The target is ribosome modulation factor.

Target sequence: MARDIKLGWDVESLNKAYRQGYMAAVMGMARERCPYRGEVVVAAWEAGWEDGEQALRQDAPGLSDRIA

Starting antibody Fv: VH: EVQLVESGGGLVQPGGSLRLSCAASGFTLDDFEMNWVRQAPGKGLEWVGEILPKFLGSTTHYAESVKGRFTISRDDSKNSLYLQMNSLKTEDTAVYYCARVYQSGLRYLLPDYNKTPWGQGTTVTVSS VL: DIVMTQTPLSLSVTPGQPASISCKSSQSLLSSEGKNLLNWVLQKPGQSPQRLIYEASKRDSGVPDRFSGSGSGTDFTLKISRVEAEDVGVYYCMQGLRELTFGQGTKLEIK

Folding the sequences together gives this model.
């Protein structure tokens, strides 16, 4: 019962934070716009943001490269 | 056209409450970060608080000077932003603006991302 | 909080002469995507603020090319190559990296 209070976050909350970070990166919002405070949930959000940024860079090369 | 119109300002005594409204037109308000910014007479601009887009959970943040007294909310069905001000102090006297000011980095999904509308402001006077 | 420091706080300029306003931030405004999230905002007398420059150096639509922004990281400059009467007002730098903070403002007057 009390273990959730000591950890502060459950898996569903961390997964939500990750997905929000991923979406923020895809939408072009800066990493610094993370809405959370607290090391664990911020780390989850930033991991999602980094993955979203990476995916965006991989998906964009074909569109942008034809001009160079 | 993208537009913001504030209303609800007025004269109120210290300790009183007031609710400001900001009606948005020309864009879907819950897709954007929205801010309240105030300007005391003869002074500079001061940030009051923000509400993040719905896809970020509509999280709010406040300046330390108003935390615990002011609450930002949004009504998506009316495309309107609100500022509930409680326990007002004389130093809260200002013109209050709502603004859409964060647009850097938005690329594909939000219409009119380059526009940074500010409302015309609504005046709050807190005086005995 | 990111503190924004503007200099000068007041500027009186002969029409046709250049003007320069400095803004220094307490932290780098360079985002993880490599953008300097610094805006310049003008508040003309009796009006609400209007953005002139975003991402340190990009002019908003309709802003004359006599306005230019430069700088990166913590040091930024707004220049007006030839000041006109319509340019009077208060200029603010504003950072958009985190919660908004503003410089103190620079009041531009024609002498």
């Amino acid at each position: 019962m009390a273990r959730d209070i000591k950890l502060g976050w459950d898996v569903e909350s961390l997964n939500k934070a990750y997905r929000q970070g991923y979406m923020a990166a895809v939408m072009g919002m800066a990493r610094e716009r993370c809405p959370y405070r607290g090391e664990v949930v911020v780390a989850a959000w930033e991991a999602g943001w980094e993955d979203g940024e990476q995916a965006l860079r991989q998906d964009a090369p074909g569109l942008s490269d034809r001009i160079a | 056209e993208v537009q913001l119109v504030e209303s609800g300002g007025g004269l109120v005594q210290p300790g009183g409450s007031l609710r400001l409204s900001c009606a948005a037109s020309g864009f879907t308000l819950d897709d954007f970060e929205m801010n309240w910014v105030r300007q005391a007479p003869g002074k500079g601009l001061e940030w009051v608080g923000e509400i993040l887009p719905k896809f970020l959970g509509s999280t709010t943040h406040y300046a330390e000077s108003v935390k615990g007294r002011f609450t930002i909310s949004r009504d998506d069905s009316k495309n309107s932003l609100y500022l509930q001000m409680n326990s007002l102090k004389t130093e809260d006297t200002a013109v209050y603006y709502c603004a859409r000011v964060y647009q850097s980095g938005l690329r594909y999904l939000l219409p009119d991302y380059n526009k940074t509308p500010w409302g015309q402001g609504t005046t709050v006077t807190v005086s005995s | 909080d990111i503190v924004m420091t503007q200099t000068p706080l007041s500027l009186s300029v002969t029409p046709g002469q250049p003007a320069s306003i400095s803004c220094k931030s307490s932290q780098s405004l360079l985002s993880s995507e490599g953008k300097n999230l610094l805006n310049w905002v003008l508040q003309k007398p009796g009006q609400s603020p209007q953005r002139l420059i975003y991402e340190a150096s990009k002019r908003d639509s309709g802003v004359p090319d006599r306005f230019s922004g430069s700088g990166s990281g913590t040091d930024f400059t707004l220049k007006i190559s030839r000041v006109e009467a319509e340019d009077v007002g208060v200029y603010y730098c504003m950072q958009g990296l985190r919660e908004l903070t503003f410089g103190q403002g620079t009041k531009l007057e024609i002498k």

All structures and binding effects described here come from computation rather than measurement.

## Step 1: L:p.Ser31Thr

The first edit adds a methyl group to L:Ser31 in CDR-L1. (H: and L: mark the binder's heavy and light chains, each numbered sequentially; unprefixed residues are the target's.) The starting design has no reliable pose from which to read contacts. The edit is predicted to be binding-neutral, and the pose remains uncertain. The starting design stays as the template, the best design so far, on which each step builds.

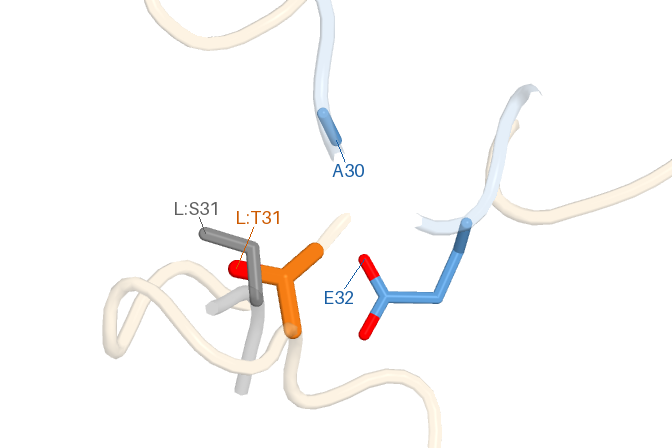
L:p.Ser31Thr with target Ala30 and Glu32, the old side chain in gray, the new in orange and target residues in blue. Each close-up shows one of several predicted models, with close polar atoms joined by dashes; the text counts only contacts that most of the models share.

## Step 2: H:p.Arg107Ile and L:p.Glu99Asp

H:Arg107 in CDR-H3 becomes hydrophobic, and L:Glu99 in CDR-L3 is shortened; neither has known partners. With both edits in place, the binder is expected to bind worse. Without a dependable pose the loss goes unexplained, and both are discarded.

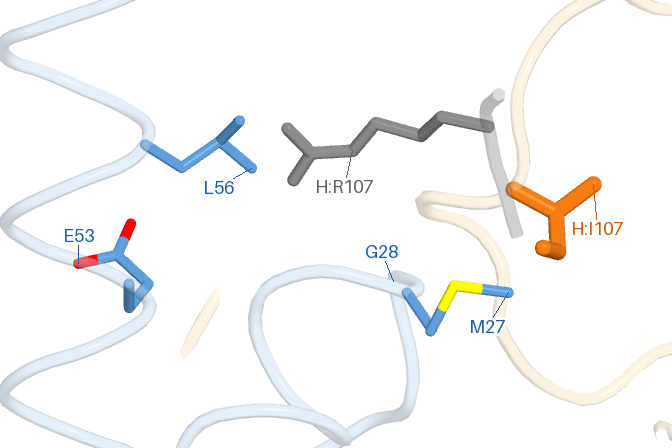
H:p.Arg107Ile with target Met27, Gly28, Glu53 and Leu56.

## Step 3: H:p.Tyr102Phe

H:Tyr102 in CDR-H3, its contacts also unknown, loses its hydroxyl. The predicted effect is a probable wash. The binder still cannot be placed reliably, and the template stands.

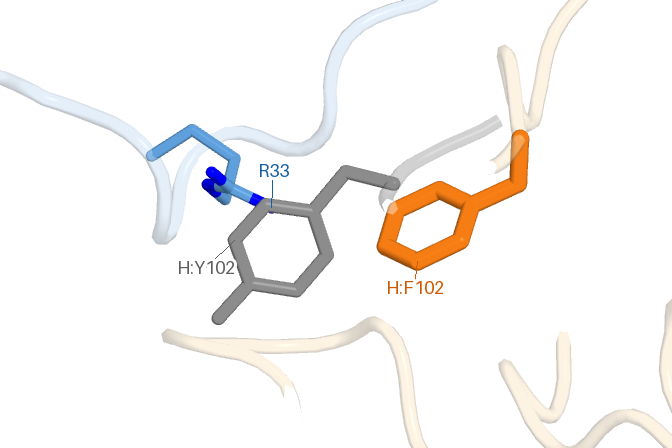
H:p.Tyr102Phe with target Arg33.

## Step 4: H:p.Gly57Asp and H:p.Tyr102His

H:Gly57 in CDR-H2 acquires an acidic side chain while H:Tyr102 becomes histidine, again with no prior contacts to consult. For this variant, predicted association is favored over the template, and both edits are carried forward.

A credible pose now emerges. H:Asp57 forms a salt bridge with target Lys16 and a hydrogen bond to Gln20, a helical turn away, whereas H:His102 has no stable partner. The aspartate may anchor the loop, although this step cannot separate the two edits.

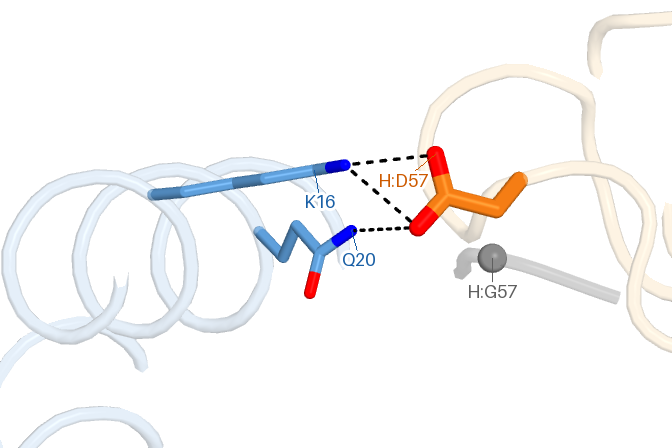
H:p.Gly57Asp with target Lys16 and Gln20.

## Step 5: H:p.Arg107Lys

Lysine replaces H:Arg107, which forms a salt bridge with target Glu53. The variant shows no predicted gain or loss and is not adopted. The lysine keeps the charge but makes no lasting contact, suggesting that the bridge contributes little.

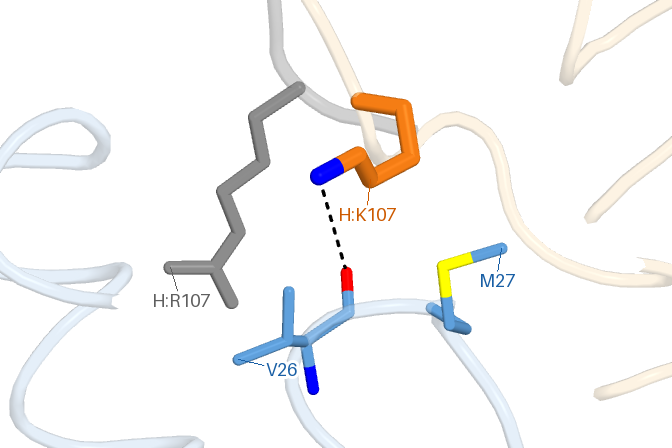
H:p.Arg107Lys with target Val26 and Met27, the old binder overlaid on the new pose.

## Step 6: H:p.Tyr108Ile and L:p.Glu99Ser

These edits replace H:Tyr108 in CDR-H3, which rests against target Leu63, and L:Glu99, which grazes Arg33. The pair is a predicted loss for binding and is dropped. H:Ile108 lies against Leu56 and Asp59 instead, while L:Ser99 still only brushes Arg33. Losing the aromatic ring or the negative charge could be responsible.

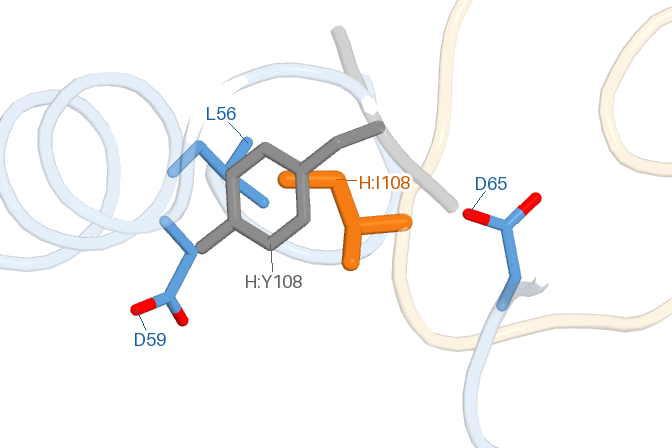
H:p.Tyr108Ile with target Leu56, Asp59 and Asp65, the old binder overlaid on the new pose.

## Step 7: H:p.Ser104Ala

H:Ser104 in CDR-H3, hydrogen-bonded to the backbone of target Gly28, loses its hydroxyl. With alanine in place, the binder is expected to bind about equally well, so the template is unchanged. H:Ala104 skims Met27, and neighboring H:Gly105 gains a backbone-to-backbone hydrogen bond with that residue, perhaps offsetting the lost bond.

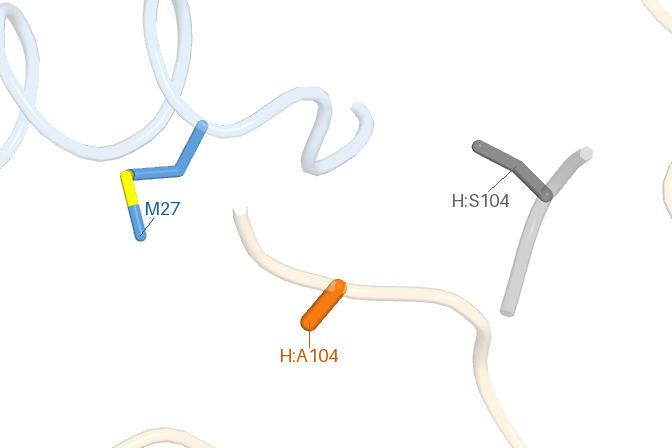
H:p.Ser104Ala with target Met27, the old binder overlaid on the new pose.

## Step 8: H:p.Asp57Asn and L:p.Glu99Tyr

H:Asp57, the partner of target Lys16 and Gln20, becomes a neutral amide, and L:Glu99, marginally in contact with Arg33, becomes aromatic. The prediction is a large impairment, and neither edit is kept. The binder no longer has a reliable pose. Asparagine cannot form the Lys16 salt bridge, a plausible cause, though the tyrosine may contribute.

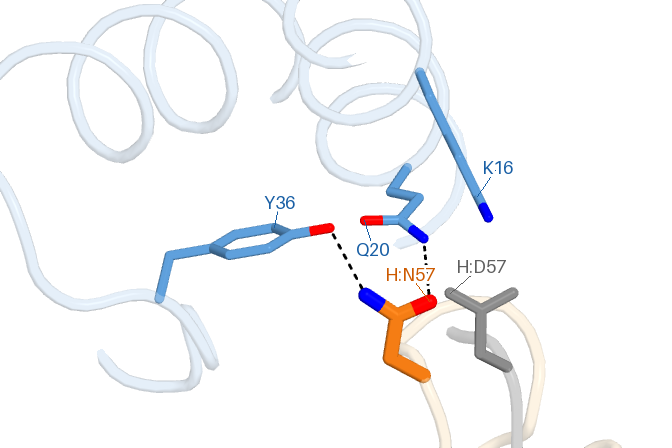
H:p.Asp57Asn with target Lys16, Gln20 and Tyr36.

## Step 9: H:p.His102Gly and L:p.Ser32Asp

Glycine replaces H:His102, which lacks a stable contact. Aspartate replaces L:Ser32 in CDR-L1, which lies against target Arg31 and hydrogen-bonds through its backbone to Glu32. Predicted association is disfavored relative to the template, which stands.

L:Asp32 retains the Arg31 packing and adds a salt bridge to it, while the backbone of L:Arg98 gains a hydrogen bond to Arg33. However, the new carboxylate sits close to Glu32. That repulsion, or a more flexible CDR-H3, may outweigh the gains.

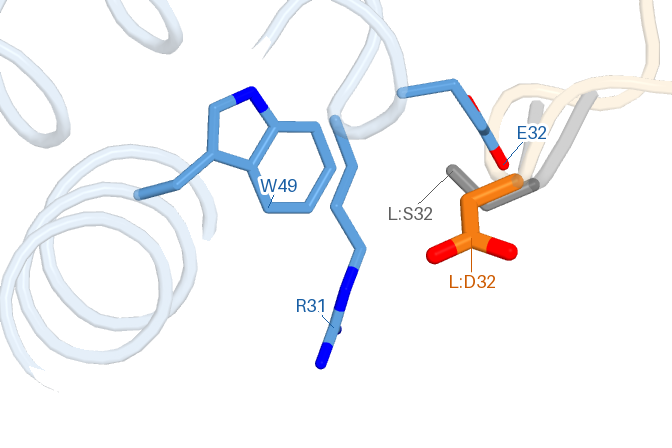
L:p.Ser32Asp with target Arg31, Glu32 and Trp49, the old binder overlaid on the new pose.

## Step 10: H:p.Tyr113Leu and L:p.Arg98Ala

Two side chains shrink: H:Tyr113 in CDR-H3, which leans on target Met27, and L:Arg98 in CDR-L3, which lightly touches Glu32 and Arg33. The variant is dropped, with weaker predicted binding. H:Leu113 makes no persistent contact, and L:Ala98 hydrogen-bonds through its backbone to Arg33. Lost packing against Met27 is one possible cause, but neither edit is tested alone.

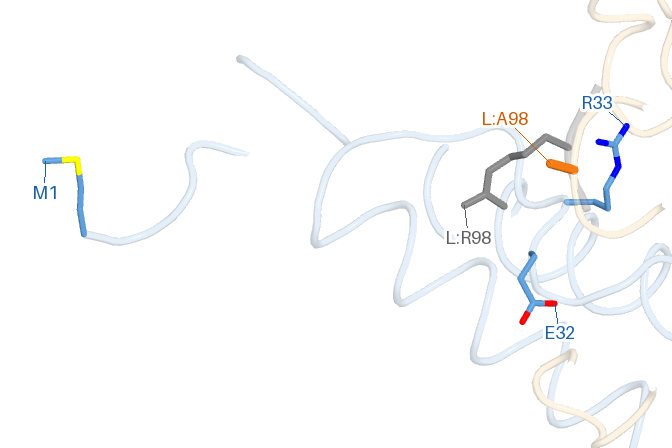
L:p.Arg98Ala with target Met1, Glu32 and Arg33.

## Step 11: L:p.Ser32Trp

L:Ser32, in contact with target Arg31 and Glu32, now becomes tryptophan. The edit is a predicted gain for binding and enters the template.

L:Trp32 preserves both contacts and extends to Trp49 and Glu50. Elsewhere, H:Glu33 settles against Met29 and H:Gly105 gains the backbone hydrogen bond with Met27. The broad indole probably covers surface that serine cannot reach, without placing a negative charge beside Glu32 as aspartate does.

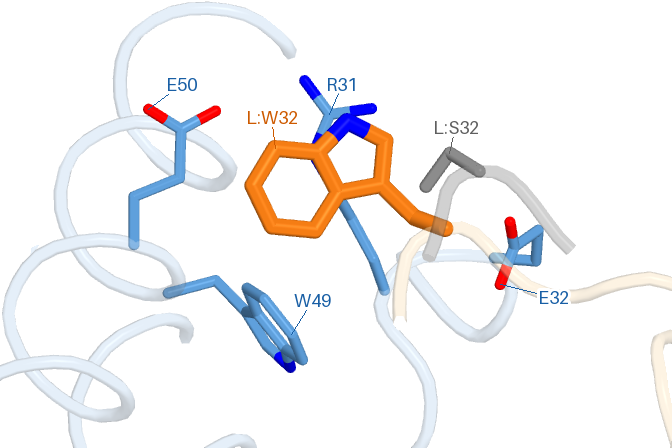
L:p.Ser32Trp with target Arg31, Glu32, Trp49 and Glu50.

## Step 12: H:p.Asp57Gly

H:Asp57, still bonded to target Lys16 and Gln20, reverts to glycine. With this edit in place, the binder is expected to bind far worse, so the aspartate stays. H:Gly57 scarcely reaches Gln20, and H:Glu33 loses its packing against Met29. This reversal isolates the aspartate and supports its proposed role as an anchor on the target helix.

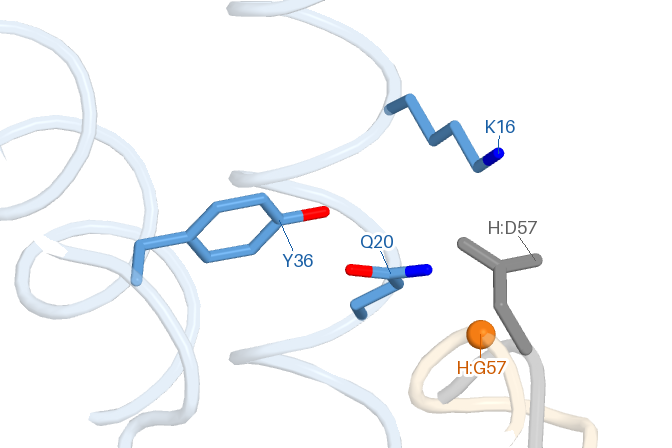
H:p.Asp57Gly with target Lys16, Gln20 and Tyr36.

## Step 13: H:p.Glu33Tyr

Tyrosine replaces H:Glu33 in CDR-H1, which contacts target Met29 and forms a salt bridge with Arg33. The computed result is a probable impairment, and the edit is rejected. The ring lies against both residues, but the salt bridge disappears, as does the H:Gly105 bond to Met27. Packing appears not to substitute for charge here.

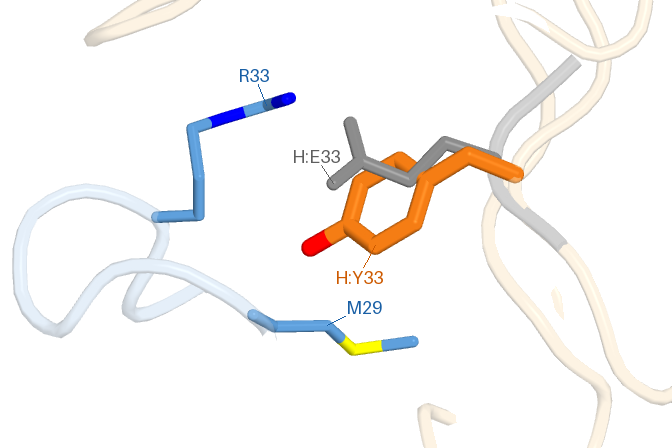
H:p.Glu33Tyr with target Met29 and Arg33.

## Step 14: H:p.Leu52Ile

H:Leu52 in CDR-H2, only just touching target Arg33 and Pro35, becomes its β-branched isomer. Modelled association is disfavored relative to the template, and leucine remains. Yet H:Ile52 packs against Pro35, as H:Leu56, H:Thr59 and H:His61 now also do. These added contacts do not explain the loss.

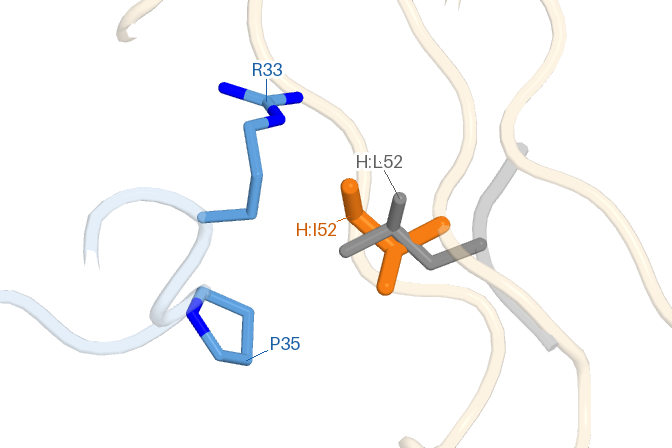
H:p.Leu52Ile with target Arg33 and Pro35.

## Step 15: H:p.Phe55Val

Valine replaces H:Phe55 in CDR-H2, which nestles among target Met23, Ala24, Met27 and Met29 and hydrogen-bonds through its backbone to Gln20. The variant is dropped, with far weaker predicted binding.

H:Val55 retains only Met23 and Met27, and the H:Gly105 bond is also lost. H:Leu52 and H:Leu56 pick up Met29 and Ala24, respectively, but apparently cannot replace an aromatic face spanning this methionine-rich patch.

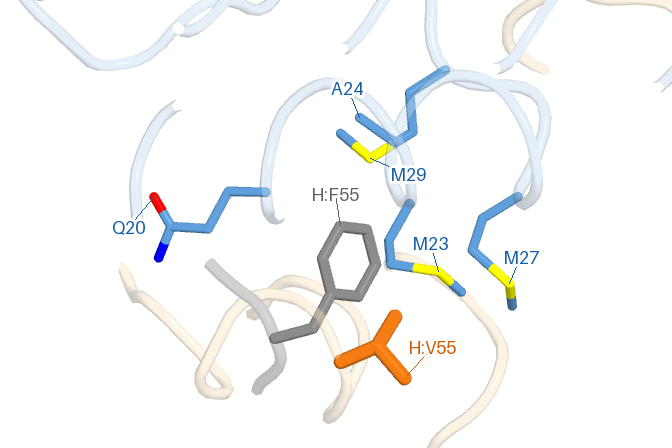
H:p.Phe55Val with target Gln20, Met23, Ala24, Met27 and Met29.

## Step 16: H:p.Glu33Gln

H:Glu33, the partner of target Met29 and Arg33, loses its charge while keeping nearly the same shape. The edit is a predicted loss for binding and is not retained. H:Gln33 makes only a hydrogen bond to Arg33; the H:Gly105 bond to Met27 and the packing of L:Arg98 against Glu32 also lapse. Together with the tyrosine result, this suggests that the negative charge matters.

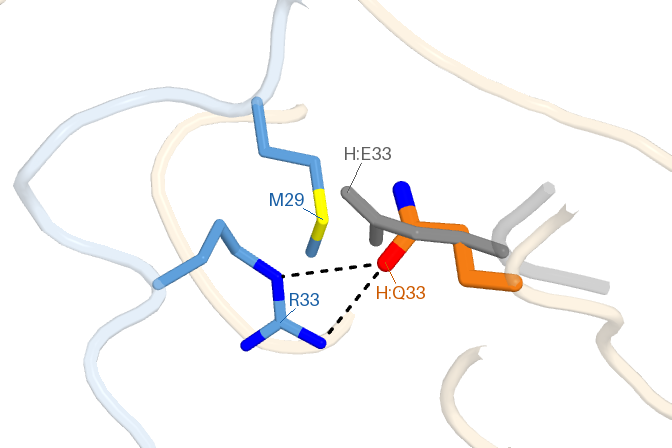
H:p.Glu33Gln with target Met29 and Arg33.

## Step 17: H:p.Leu52Phe

H:Leu52, at the fringe of target Arg33 and Pro35, becomes aromatic. With phenylalanine in place, the binder is expected to bind better and becomes the template.

H:Phe52 packs against Met29, Arg33 and Pro35. H:Leu56 and H:Thr59 also meet Pro35, and H:His61 hydrogen-bonds to its backbone, although H:Pro53 loses Met29. Since isoleucine also brings contacts to Pro35, the benefit more likely reflects the ring's reach to Met29 and Arg33.

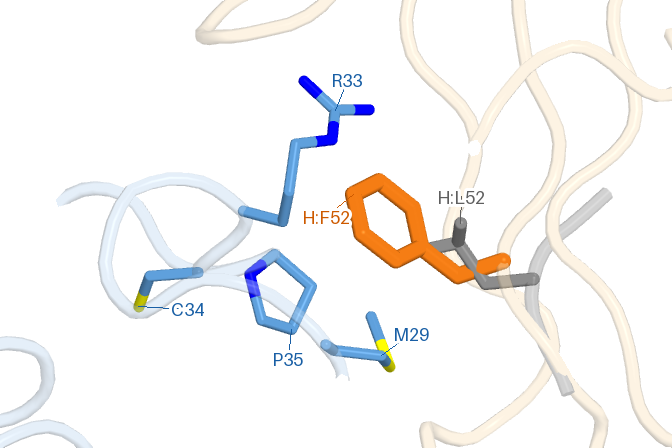
H:p.Leu52Phe with target Met29, Arg33, Cys34 and Pro35.

## The resulting design and the target's preferences

The best design carries H:p.Leu52Phe, H:p.Gly57Asp, H:p.Tyr102His and L:p.Ser32Trp. It is predicted to bind far better than the starting design, through a confidently modelled interface.

Final sequence: VH: EVQLVESGGGLVQPGGSLRLSCAASGFTLDDFEMNWVRQAPGKGLEWVGEIFPKFLDSTTHYAESVKGRFTISRDDSKNSLYLQMNSLKTEDTAVYYCARVHQSGLRYLLPDYNKTPWGQGTTVTVSS VL: DIVMTQTPLSLSVTPGQPASISCKSSQSLLSWEGKNLLNWVLQKPGQSPQRLIYEASKRDSGVPDRFSGSGSGTDFTLKISRVEAEDVGVYYCMQGLRELTFGQGTKLEIK

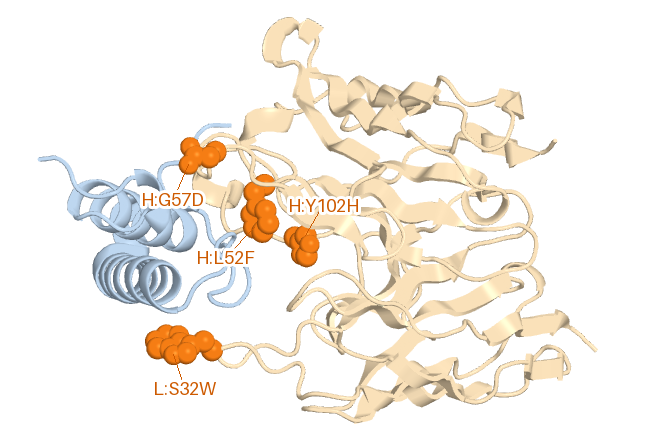
The whole final complex, with the target in pale blue, the binder in pale orange and side chains that differ from the start as orange spheres.

The predictions favor acidic side chains opposite two of the target's basic residues: H:Asp57 at Lys16, and H:Glu33, accompanied by the untested H:Glu50, at Arg33. They also favor large aromatic side chains at three positions: H:Phe55 on the methionine-rich patch, H:Phe52 across Met29, Arg33 and Pro35, and L:Trp32 against Arg31, Trp49 and Glu50. H:His102 contacts Arg33 in the final model, but its own contribution is unresolved. H:Ser104 and H:Arg107 tolerate conservative replacement.

The changes to avoid, on this computed evidence, are removing the charge of H:Asp57 or H:Glu33, shrinking H:Phe55 and placing isoleucine at H:52. More tentatively, an acid at L:32, beside target Glu32, is also disfavored.